# Designing a nanobody against UPF0102 protein J2S35_001809

The target is UPF0102 protein J2S35_001809, from Micrococcaceae.

Target sequence: MGRNQELGAAGEARVATWLEDHGVIVVARNWRGSAGEADIIGDDGVRLRVVEVKTRSSGACGHPLEAIGPEKYQRLWRLGQEFRAGFGQSRDLVVDAAAVSVEQGRLAVEYLADVRP

Starting nanobody, numbered sequentially along the chain: QVQLVESGGGSVQAGGSLRLSCVASGDTFSIHVVGWFRQAPGKEREGVAALFVRQGRAYYADSVKGRFTVSLDNAKNTVYLQMNSLKPEDTALYYCAASVSRDINFGDPRYYDYWGQGTQVTVSA

Co-folded model of the target and the binder:
């Protein structure tokens, strides 16, 4: 039970590092807005990326990423808009998904940019 | 441990300029983000600007965008806040702050580990 929370936090940290390695500045983690909480918000110099992170505790059954449903997409979009308004960023918003799994004792990232319902 | 000392505050007329300095000492290589915050009387502390020191990327609040600029002098361990076209509503106590954590929300004062004592900026009409 506590293992899932520890794995989830480790997964978010791993995605944050992955994003930095790919030229994205992580500008917020666990950012709270009126519609809930965004896992990661990144700035790649062109877009603000609102990233939903899903961490799996064991090897996936070959279904790497689930689509973000319309209701969750709308929530994440609103969180991105609220974040952008607070610091006046003139960037388009996108919503991304990241899946983290344990592979050979390491956290592996599968990243899907610009996911839409 | 990190110590931060602000300087450069003062009084100016509207339309004027000031440059604030934030000198860092101690374990300065651990600093990830330097933020500038301000607090006017009767108001909550608000984020003004932030600098991600490794990447050299600065972010600004809407109210100061285009008027304020953050820069870094690595040789002097000093972050500057250049404030141009000052308005009376910019009157506040200005703080620099440093985050050494990779758990970040650069506009939120709760994510900053070390704080200076503040320097007063007063802008008269």
């Amino acid at each position: 039970m506590g293992r899932n929370q520890e794995l989830g936090a480790a997964g978010e940290a791993r995605v944050a590092t992955w994003l930095e390695d790919h030229g994205v500045i992580v500008v917020a983690r666990n950012w709270r807005g009126s519609a809930g909480e965004a896992d990661i918000i990144g700035d790649d110099g062109v877009r603000l990326r609102v990233v939903e992170v899903k961490t799996r505790s064991s090897g996936a059954c070959g279904h790497p990423l689930e689509a973000i449903g319309p209701e969750k997409y709308q929530r994440l979009w609103r969180l991105g808009q609220e974040f952008r308004a607070g610091f006046g960023q003139s960037r388009d918003l996108v919503v991304d998904a990241a899946a983290v799994s344990v592979e050979q004792g390491r956290l592996a990232v599968e990243y899907l940019a610009d996911v839409r319902p | 441990q990190v110590q931060l000392v602000e300087s450069g505050g003062g009084s100016v007329q509207a339309g004027g300029s000031l440059r604030l300095s934030c000198v860092a000492s101690g374990d300065t290589f651990s600093i990830h983000v330097v933020g500038w915050f301000r607090q006017a009387p009767g108001k909550e502390r608000e984020g003004v600007a932030a600098l991600f020191v490794r990447q050299g990327r600065a972010y600004y609040a809407d109210s100061v965008k285009g008027r304020f600029t953050v820069s870094l002098d690595n040789a002097k361990n000093t972050v500057y806040l250049q404030m141009n076209s000052l308005k009376p509503e910019d009157t506040a106590l200005y703080y620099c702050a440093a985050s050494v954590s990779r758990d970040i929300n650069f506009g939120d004062p709760r994510y900053y580990d070390y704080w200076g004592q503040g320097t007063q900026v007063t802008v008269s009409a």

Every structure and binding outcome here is a computer prediction, not a measurement.

## Design 1

The binder's Arg57, in CDR2, lies against target Ile25 and forms a salt bridge with target Asp43, though target Arg91 is close. In CDR3, Arg110 sits near the target's like-charged Arg32, and Tyr111 grazes target Arg29 and Asn30. What do R57N, R110F and Y111R do?

Prediction: The design scores far below the starting nanobody, which remains the running best. No reliable complex emerges, so the new contacts are unknown. Losing the salt bridge is a plausible cost, since asparagine is short and uncharged.

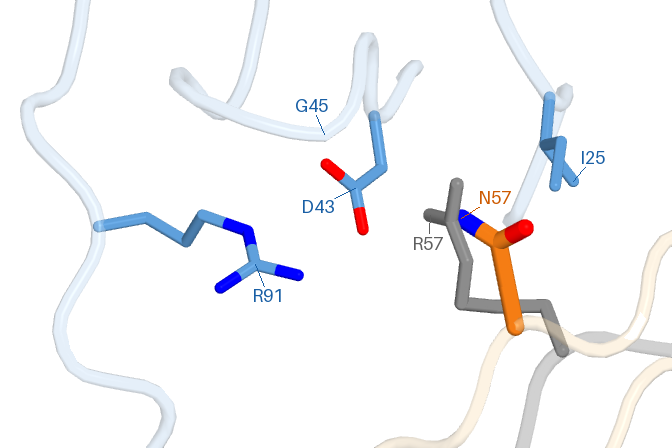
R57N near target Ile25, Asp43 and Arg91, with the old side chain gray, the new one orange and target residues blue. Throughout, dashed lines are the polar contacts of just the one model drawn; some don't hold up in repeat predictions, and the text doesn't count them.

## Design 2

Binder Tyr59, in CDR2, contacts target Val27, Asp43 and Gln89 and hydrogen-bonds to Asp43. In CDR3, Asn105 rests on target Ala28, and Gly107 brushes target Phe87. How do Y59F, N105D and G107D fare?

Prediction: This is a much poorer predicted binder than the running best, and its placement is uncertain. Phenylalanine lacks tyrosine's hydrogen-bonding hydroxyl, but the two new negative charges could matter as much.

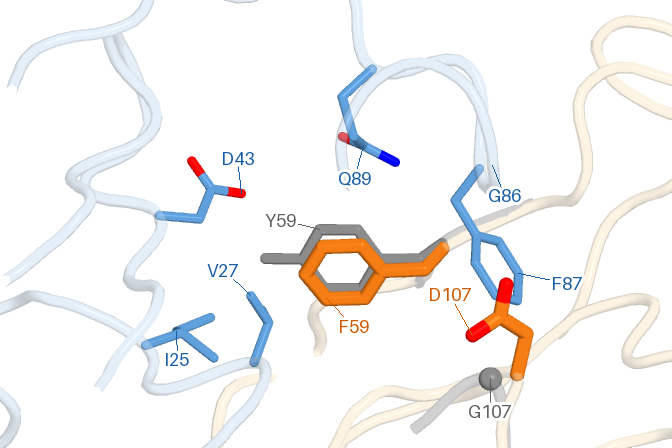
Y59F and G107D, overlaid on the earlier pose, with target Val27, Asp43 and Phe87.

## Design 3

Binder Phe52, in CDR2, covers target Ile25 and Val27. Phe106, in CDR3, makes a backbone hydrogen bond with target Val27 and nestles against target Val27, Phe83 and Phe87. With Tyr59, they give three rings around Val27. Can the non-aromatic replacements F52L, Y59M and F106I serve?

Prediction: The design underperforms the running best in silico and has no dependable pose. Removing all three rings may leave the hydrophobic patch poorly covered, though no single edit can be blamed.

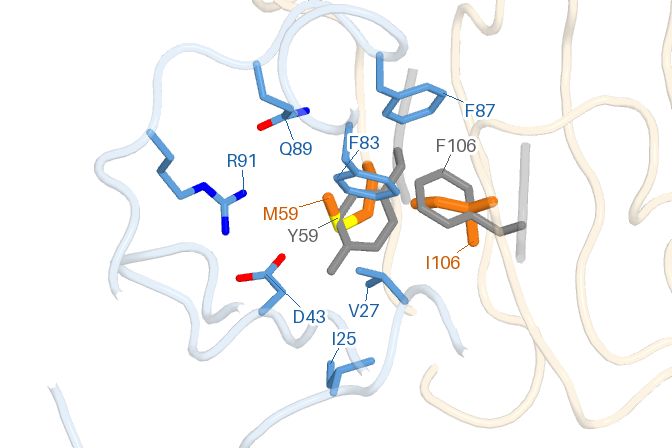
Y59M and F106I beside target Val27, Asp43, Phe83 and Phe87.

## Design 4

Take binder Tyr59 on target Val27 and Asp43, Asn105 on target Ala28, and Arg110 near target Arg32. What follows from Y59N, N105K and R110N?

Prediction: The result scores far below the running best, without a trustworthy complex. Asparagine at 59 probably cannot span the surface that tyrosine covers, and lysine at 105 adds positive charge to a loop facing target Arg29.

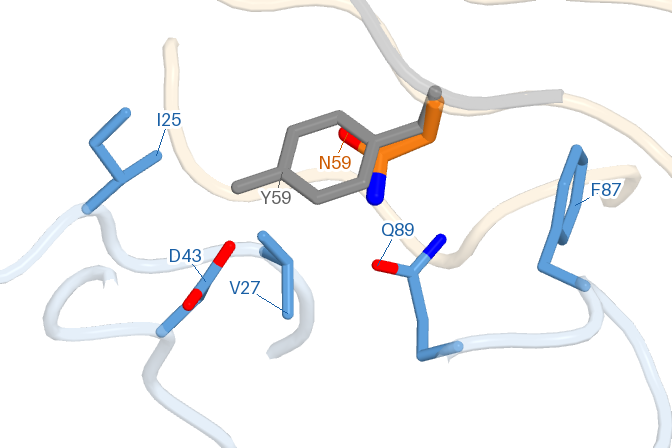
Y59N, superimposed on the earlier pose, near target Val27, Asp43 and Gln89.

## Design 5

Binder Phe52 and Arg57 both touch target Ile25, Arg57 pairs with target Asp43, and Arg110 neighbors target Arg32. Where do F52A, R57H and R110S leave the design?

Prediction: It is a far poorer predicted binder than the running best, with no settled position on the target. Alanine offers little hydrophobic surface, and mostly neutral histidine is unlikely to sustain the salt bridge.

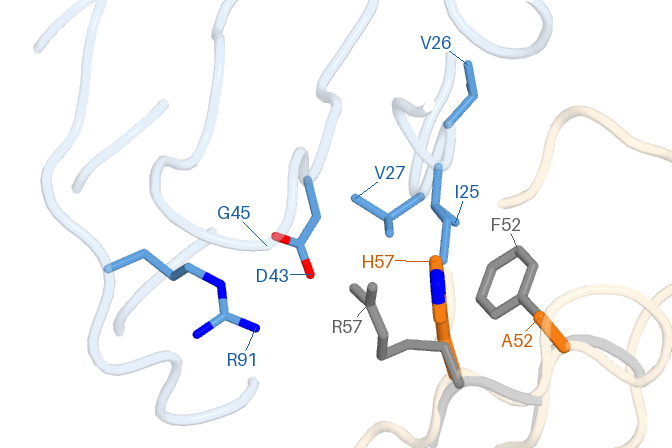
R57H and F52A, placed on the earlier pose, with target Ile25, Val27 and Asp43.

## Design 6

Binder Arg57 and Tyr59 both engage target Asp43, while Arg102 in CDR3 forms a salt bridge with Glu20 on a target helix. What is the effect of R57I, Y59D and R102L?

Prediction: The design badly underperforms the running best in silico, and its docking is unresolved. Charge is a likely reason: neither salt bridge can form, and Asp59 would face the target's negative Asp43.

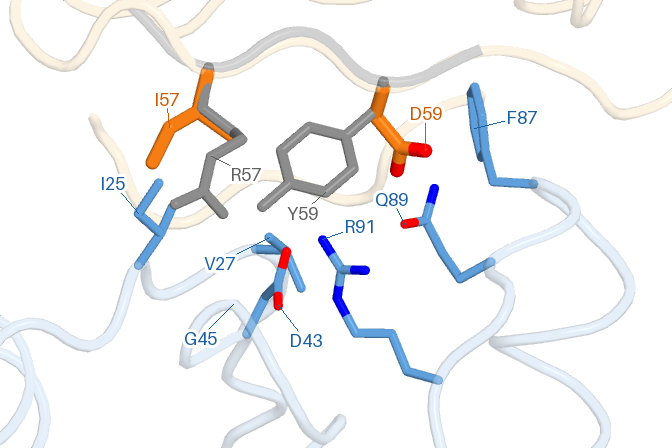
Y59D and R57I, overlaid on the earlier pose, around target Ile25, Val27 and Asp43.

## Design 7

Binder His32, in CDR1, has no steady target contact. Phe106 sits among target Val27, Phe83 and Phe87, and Arg110 is near target Arg32. Do H32K, F106W and R110W help or hurt?

Prediction: Together they score far below the running best and yield no reliable pose. Tryptophan may be too bulky at 106, although the other edits cloud that inference.

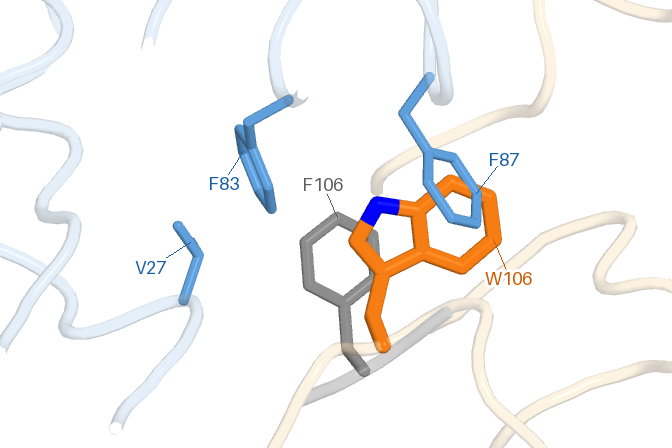
F106W, superimposed on the earlier pose, with target Val27, Phe83 and Phe87.

## Design 8

Binder Arg54, in CDR2, makes no lasting target contact. Arg102 pairs with target Glu20, and Ile104 in CDR3 shares a backbone hydrogen bond with target Arg29. What about R54H, R102V and I104T?

Prediction: This is a much poorer predicted binder than the running best, again with uncertain placement. Threonine can still offer its backbone, so valine's inability to pair with target Glu20 is the likelier cost.

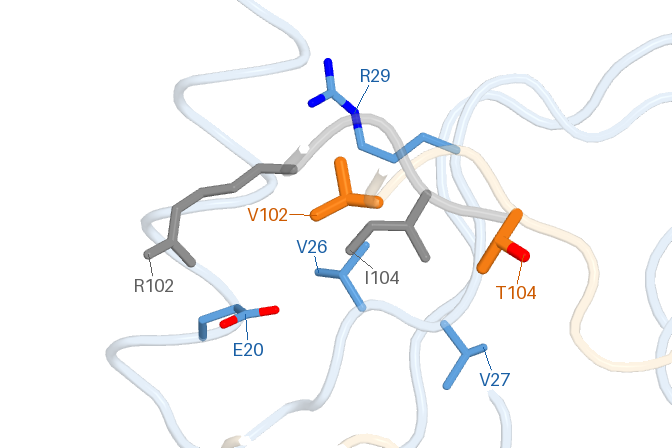
I104T and R102V near target Glu20, Val26, Val27 and Arg29.

## Design 9

Binder Ile104 and Phe106 hydrogen-bond through their backbones to target Arg29 and Val27, respectively, while Arg110 lies near target Arg32. How does CDR3 respond to I104T, F106L and R110E?

Prediction: The design scores about level with the running best, and the edits are not kept. Binder Thr104 retains its backbone bond, but Leu106 holds only target Phe87, and Asn105 leaves target Ala28. Glu110 has no steady contact, yet relief from like-charge repulsion may offset those losses.

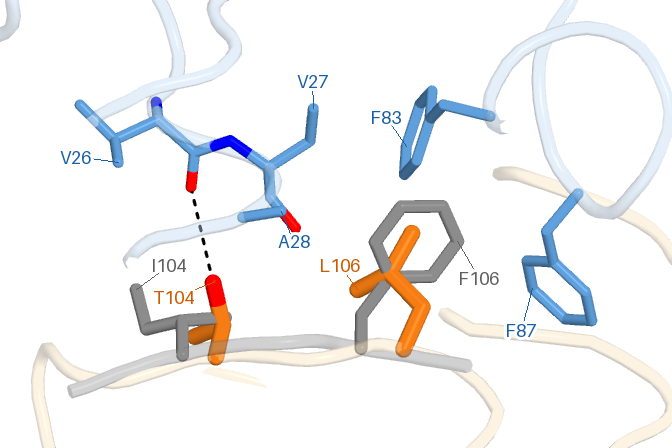
I104T and F106L beside target Val27, Ala28, Phe83 and Phe87.

## Design 10

Start again from binder Ile104 at target Arg29, Phe106 on the hydrophobic patch, and Arg110 near target Arg32. What happens with I104F, F106L and R110E?

Prediction: The design outperforms the starting nanobody in silico and becomes the running best, carrying all three edits forward. Binder Phe104 keeps the bond to target Arg29. Leu106 retains the backbone bond to target Val27 and touches target Val27, Phe83 and Phe87, while Glu110 stays clear. Binder Ala58 and Asn105 gain hydrogen bonds to target Gln89 and Arg29, respectively, and Asp62 loses contact with target Gly88.

Only position 104 differs from Design 9, so phenylalanine is favored over threonine here, perhaps because a larger hydrophobic side chain seats the loop better.

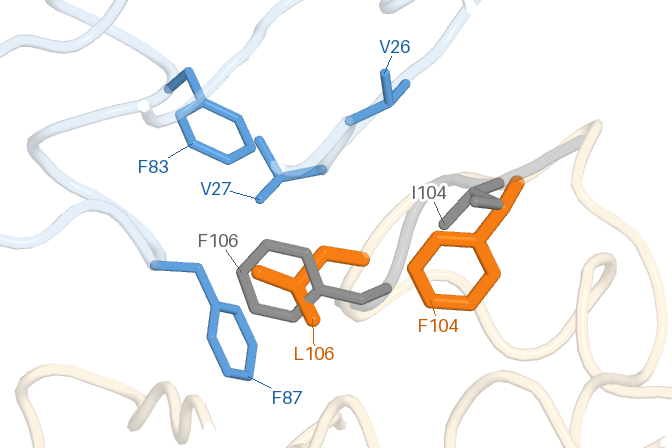
F106L and I104F with target Val26, Val27, Phe83 and Phe87.

## Design 11

In the running best, binder His32 just reaches target Glu20, Phe104 bonds to the backbone of target Arg29, and Leu106 meets target Val27, Phe83 and Phe87. What comes of H32W, F104I and L106I?

Prediction: This is a better predicted binder and the new running best, with all three edits kept. The new residues make the same contacts as the old, and binder Asn105 loses its bond to target Arg29, so the contacts do not explain the gain. Isoleucine is evidently acceptable at 106, which turns suspicion in Design 3 toward the CDR2 edits.

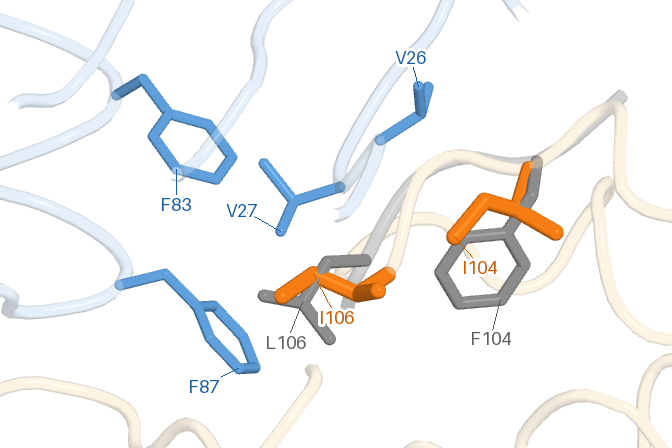
L106I and F104I near target Val26, Val27, Phe83 and Phe87.

## Design 12

Binder Arg57 and Tyr59 still share target Asp43, and Asp103 in CDR3 now forms a salt bridge with target Arg29. How do R57Y, Y59S and D103T compare?

Prediction: The design scores far below the running best. Binder Tyr57 touches target Ile25, Val27 and Asp43 and hydrogen-bonds to Asp43, but Ser59 makes no steady contact and Thr103 only skims target Arg29. The relocated tyrosine apparently cannot make up for two lost salt bridges and the vacancy at 59.

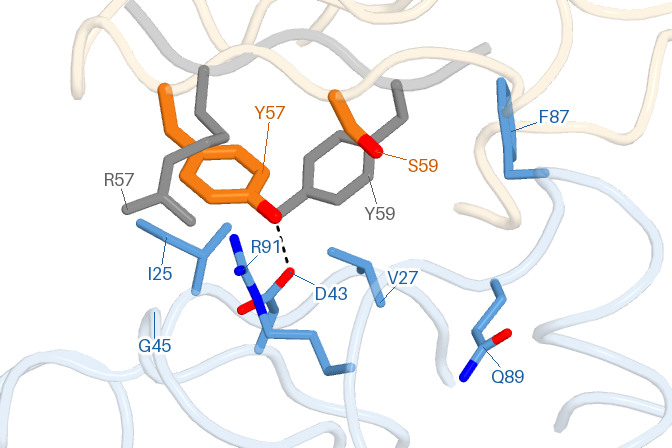
R57Y and Y59S with target Ile25, Val27, Asp43 and Gln89.

## Design 13

Binder Ala50, in CDR2, has no steady target contact. Phe52 spans target Ile25, Val26 and Val27, and Tyr111 hydrogen-bonds to the backbone of target Arg29. What do A50Y, F52W and Y111D bring?

Prediction: In silico, the design heavily underperforms the running best, with no credible pose. Two enlarged side chains may crowd CDR2, and aspartate is probably too short to replace Tyr111's bond.

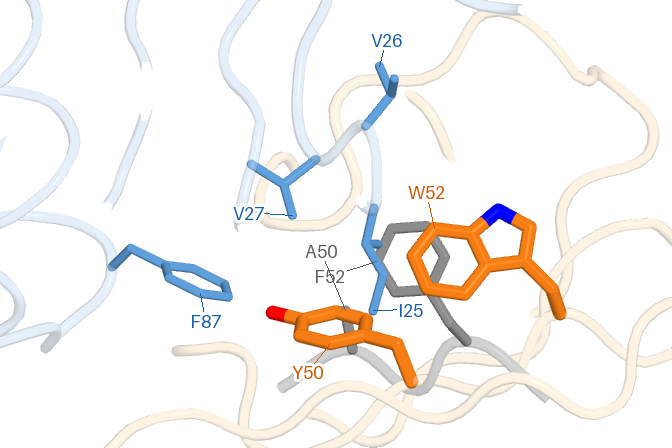
F52W and A50Y beside target Ile25, Val26, Val27 and Phe87.

## Design 14

Binder Phe52 and Tyr59 both lean on target Val27, and Ile104 bonds to the backbone of target Arg29. What is the outcome of F52S, Y59T and I104A?

Prediction: It is a far poorer predicted binder than the running best, and its position is unresolved. All three side chains shrink, probably leaving the target's hydrophobic strand uncovered.

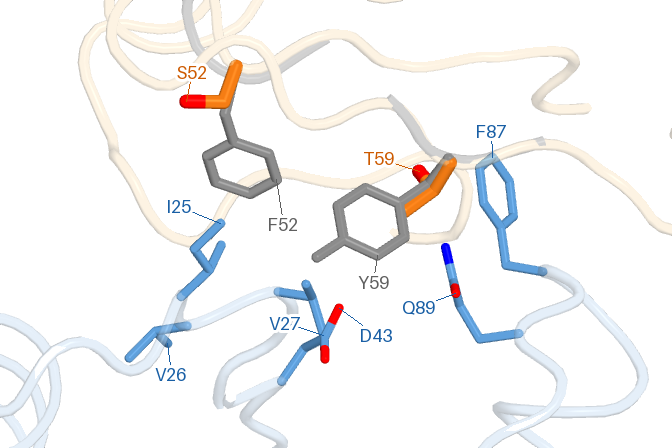
Y59T and F52S, overlaid on the earlier pose, with target Ile25, Val27 and Asp43.

## Design 15

Binder Val53, in CDR2, makes no steady target contact, Asp103 pairs with target Arg29, and Gly107 lightly touches target Phe87. How do V53T, D103T and G107D turn out?

Prediction: The design scores below the running best. Binder Asp107 hydrogen-bonds to target Trp31 and presses against target Phe87, Thr53 remains out of contact, and Thr103 merely grazes target Arg29. The lost salt bridge, or the cost of replacing a flexible glycine, may outweigh the new contacts.

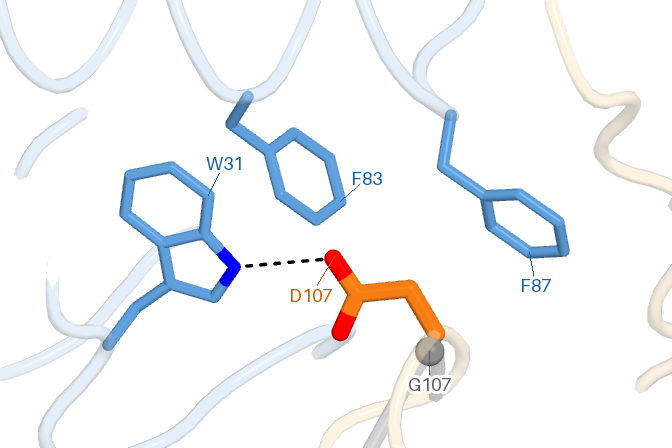
G107D near target Trp31, Phe83 and Phe87.

## What this target wants

Design 11 is the best overall. It differs from the start by H32W, F106I and R110E and is a far better predicted binder, though its modelled interface is only moderately confident.

Final sequence: QVQLVESGGGSVQAGGSLRLSCVASGDTFSIWVVGWFRQAPGKEREGVAALFVRQGRAYYADSVKGRFTVSLDNAKNTVYLQMNSLKPEDTALYYCAASVSRDINIGDPEYYDYWGQGTQVTVSA

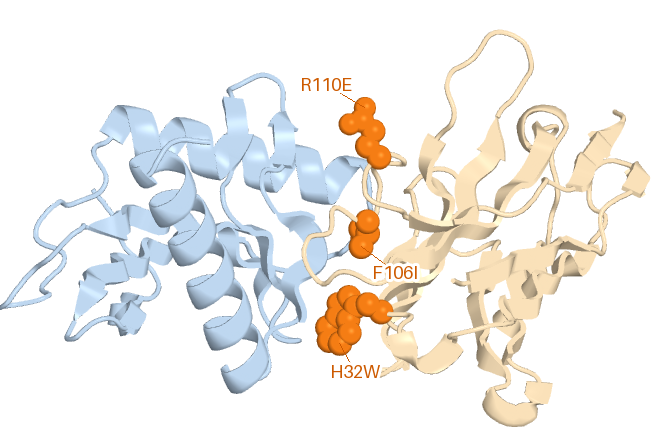
The final complex, target pale blue and binder pale orange, with side chains that differ from the start as orange spheres.

The predictions favor covering the target strand from Ile25 to Arg29 with both CDR2 and CDR3. Binder Phe52 and Tyr59 supply rings over target Val27, while positions 104 and 106 supply backbone hydrogen bonds. Both of those positions suit hydrophobic side chains, with isoleucine or leucine at 106 also reaching target Phe83 and Phe87.

Around that core, the predictions favor complementary charges: binder Arg57 with target Asp43, Arg102 with target Glu20, and Asp103 with target Arg29. Both improved designs carry Glu110, which removes a positive charge near target Arg32, although that edit, like H32W, is never tested alone.

Every design that replaces binder Phe52 or Tyr59, or breaks one of these salt bridges, is a poorer predicted binder. Because the edits come in groups, individual blame stays uncertain, but the predictions favor avoiding those changes.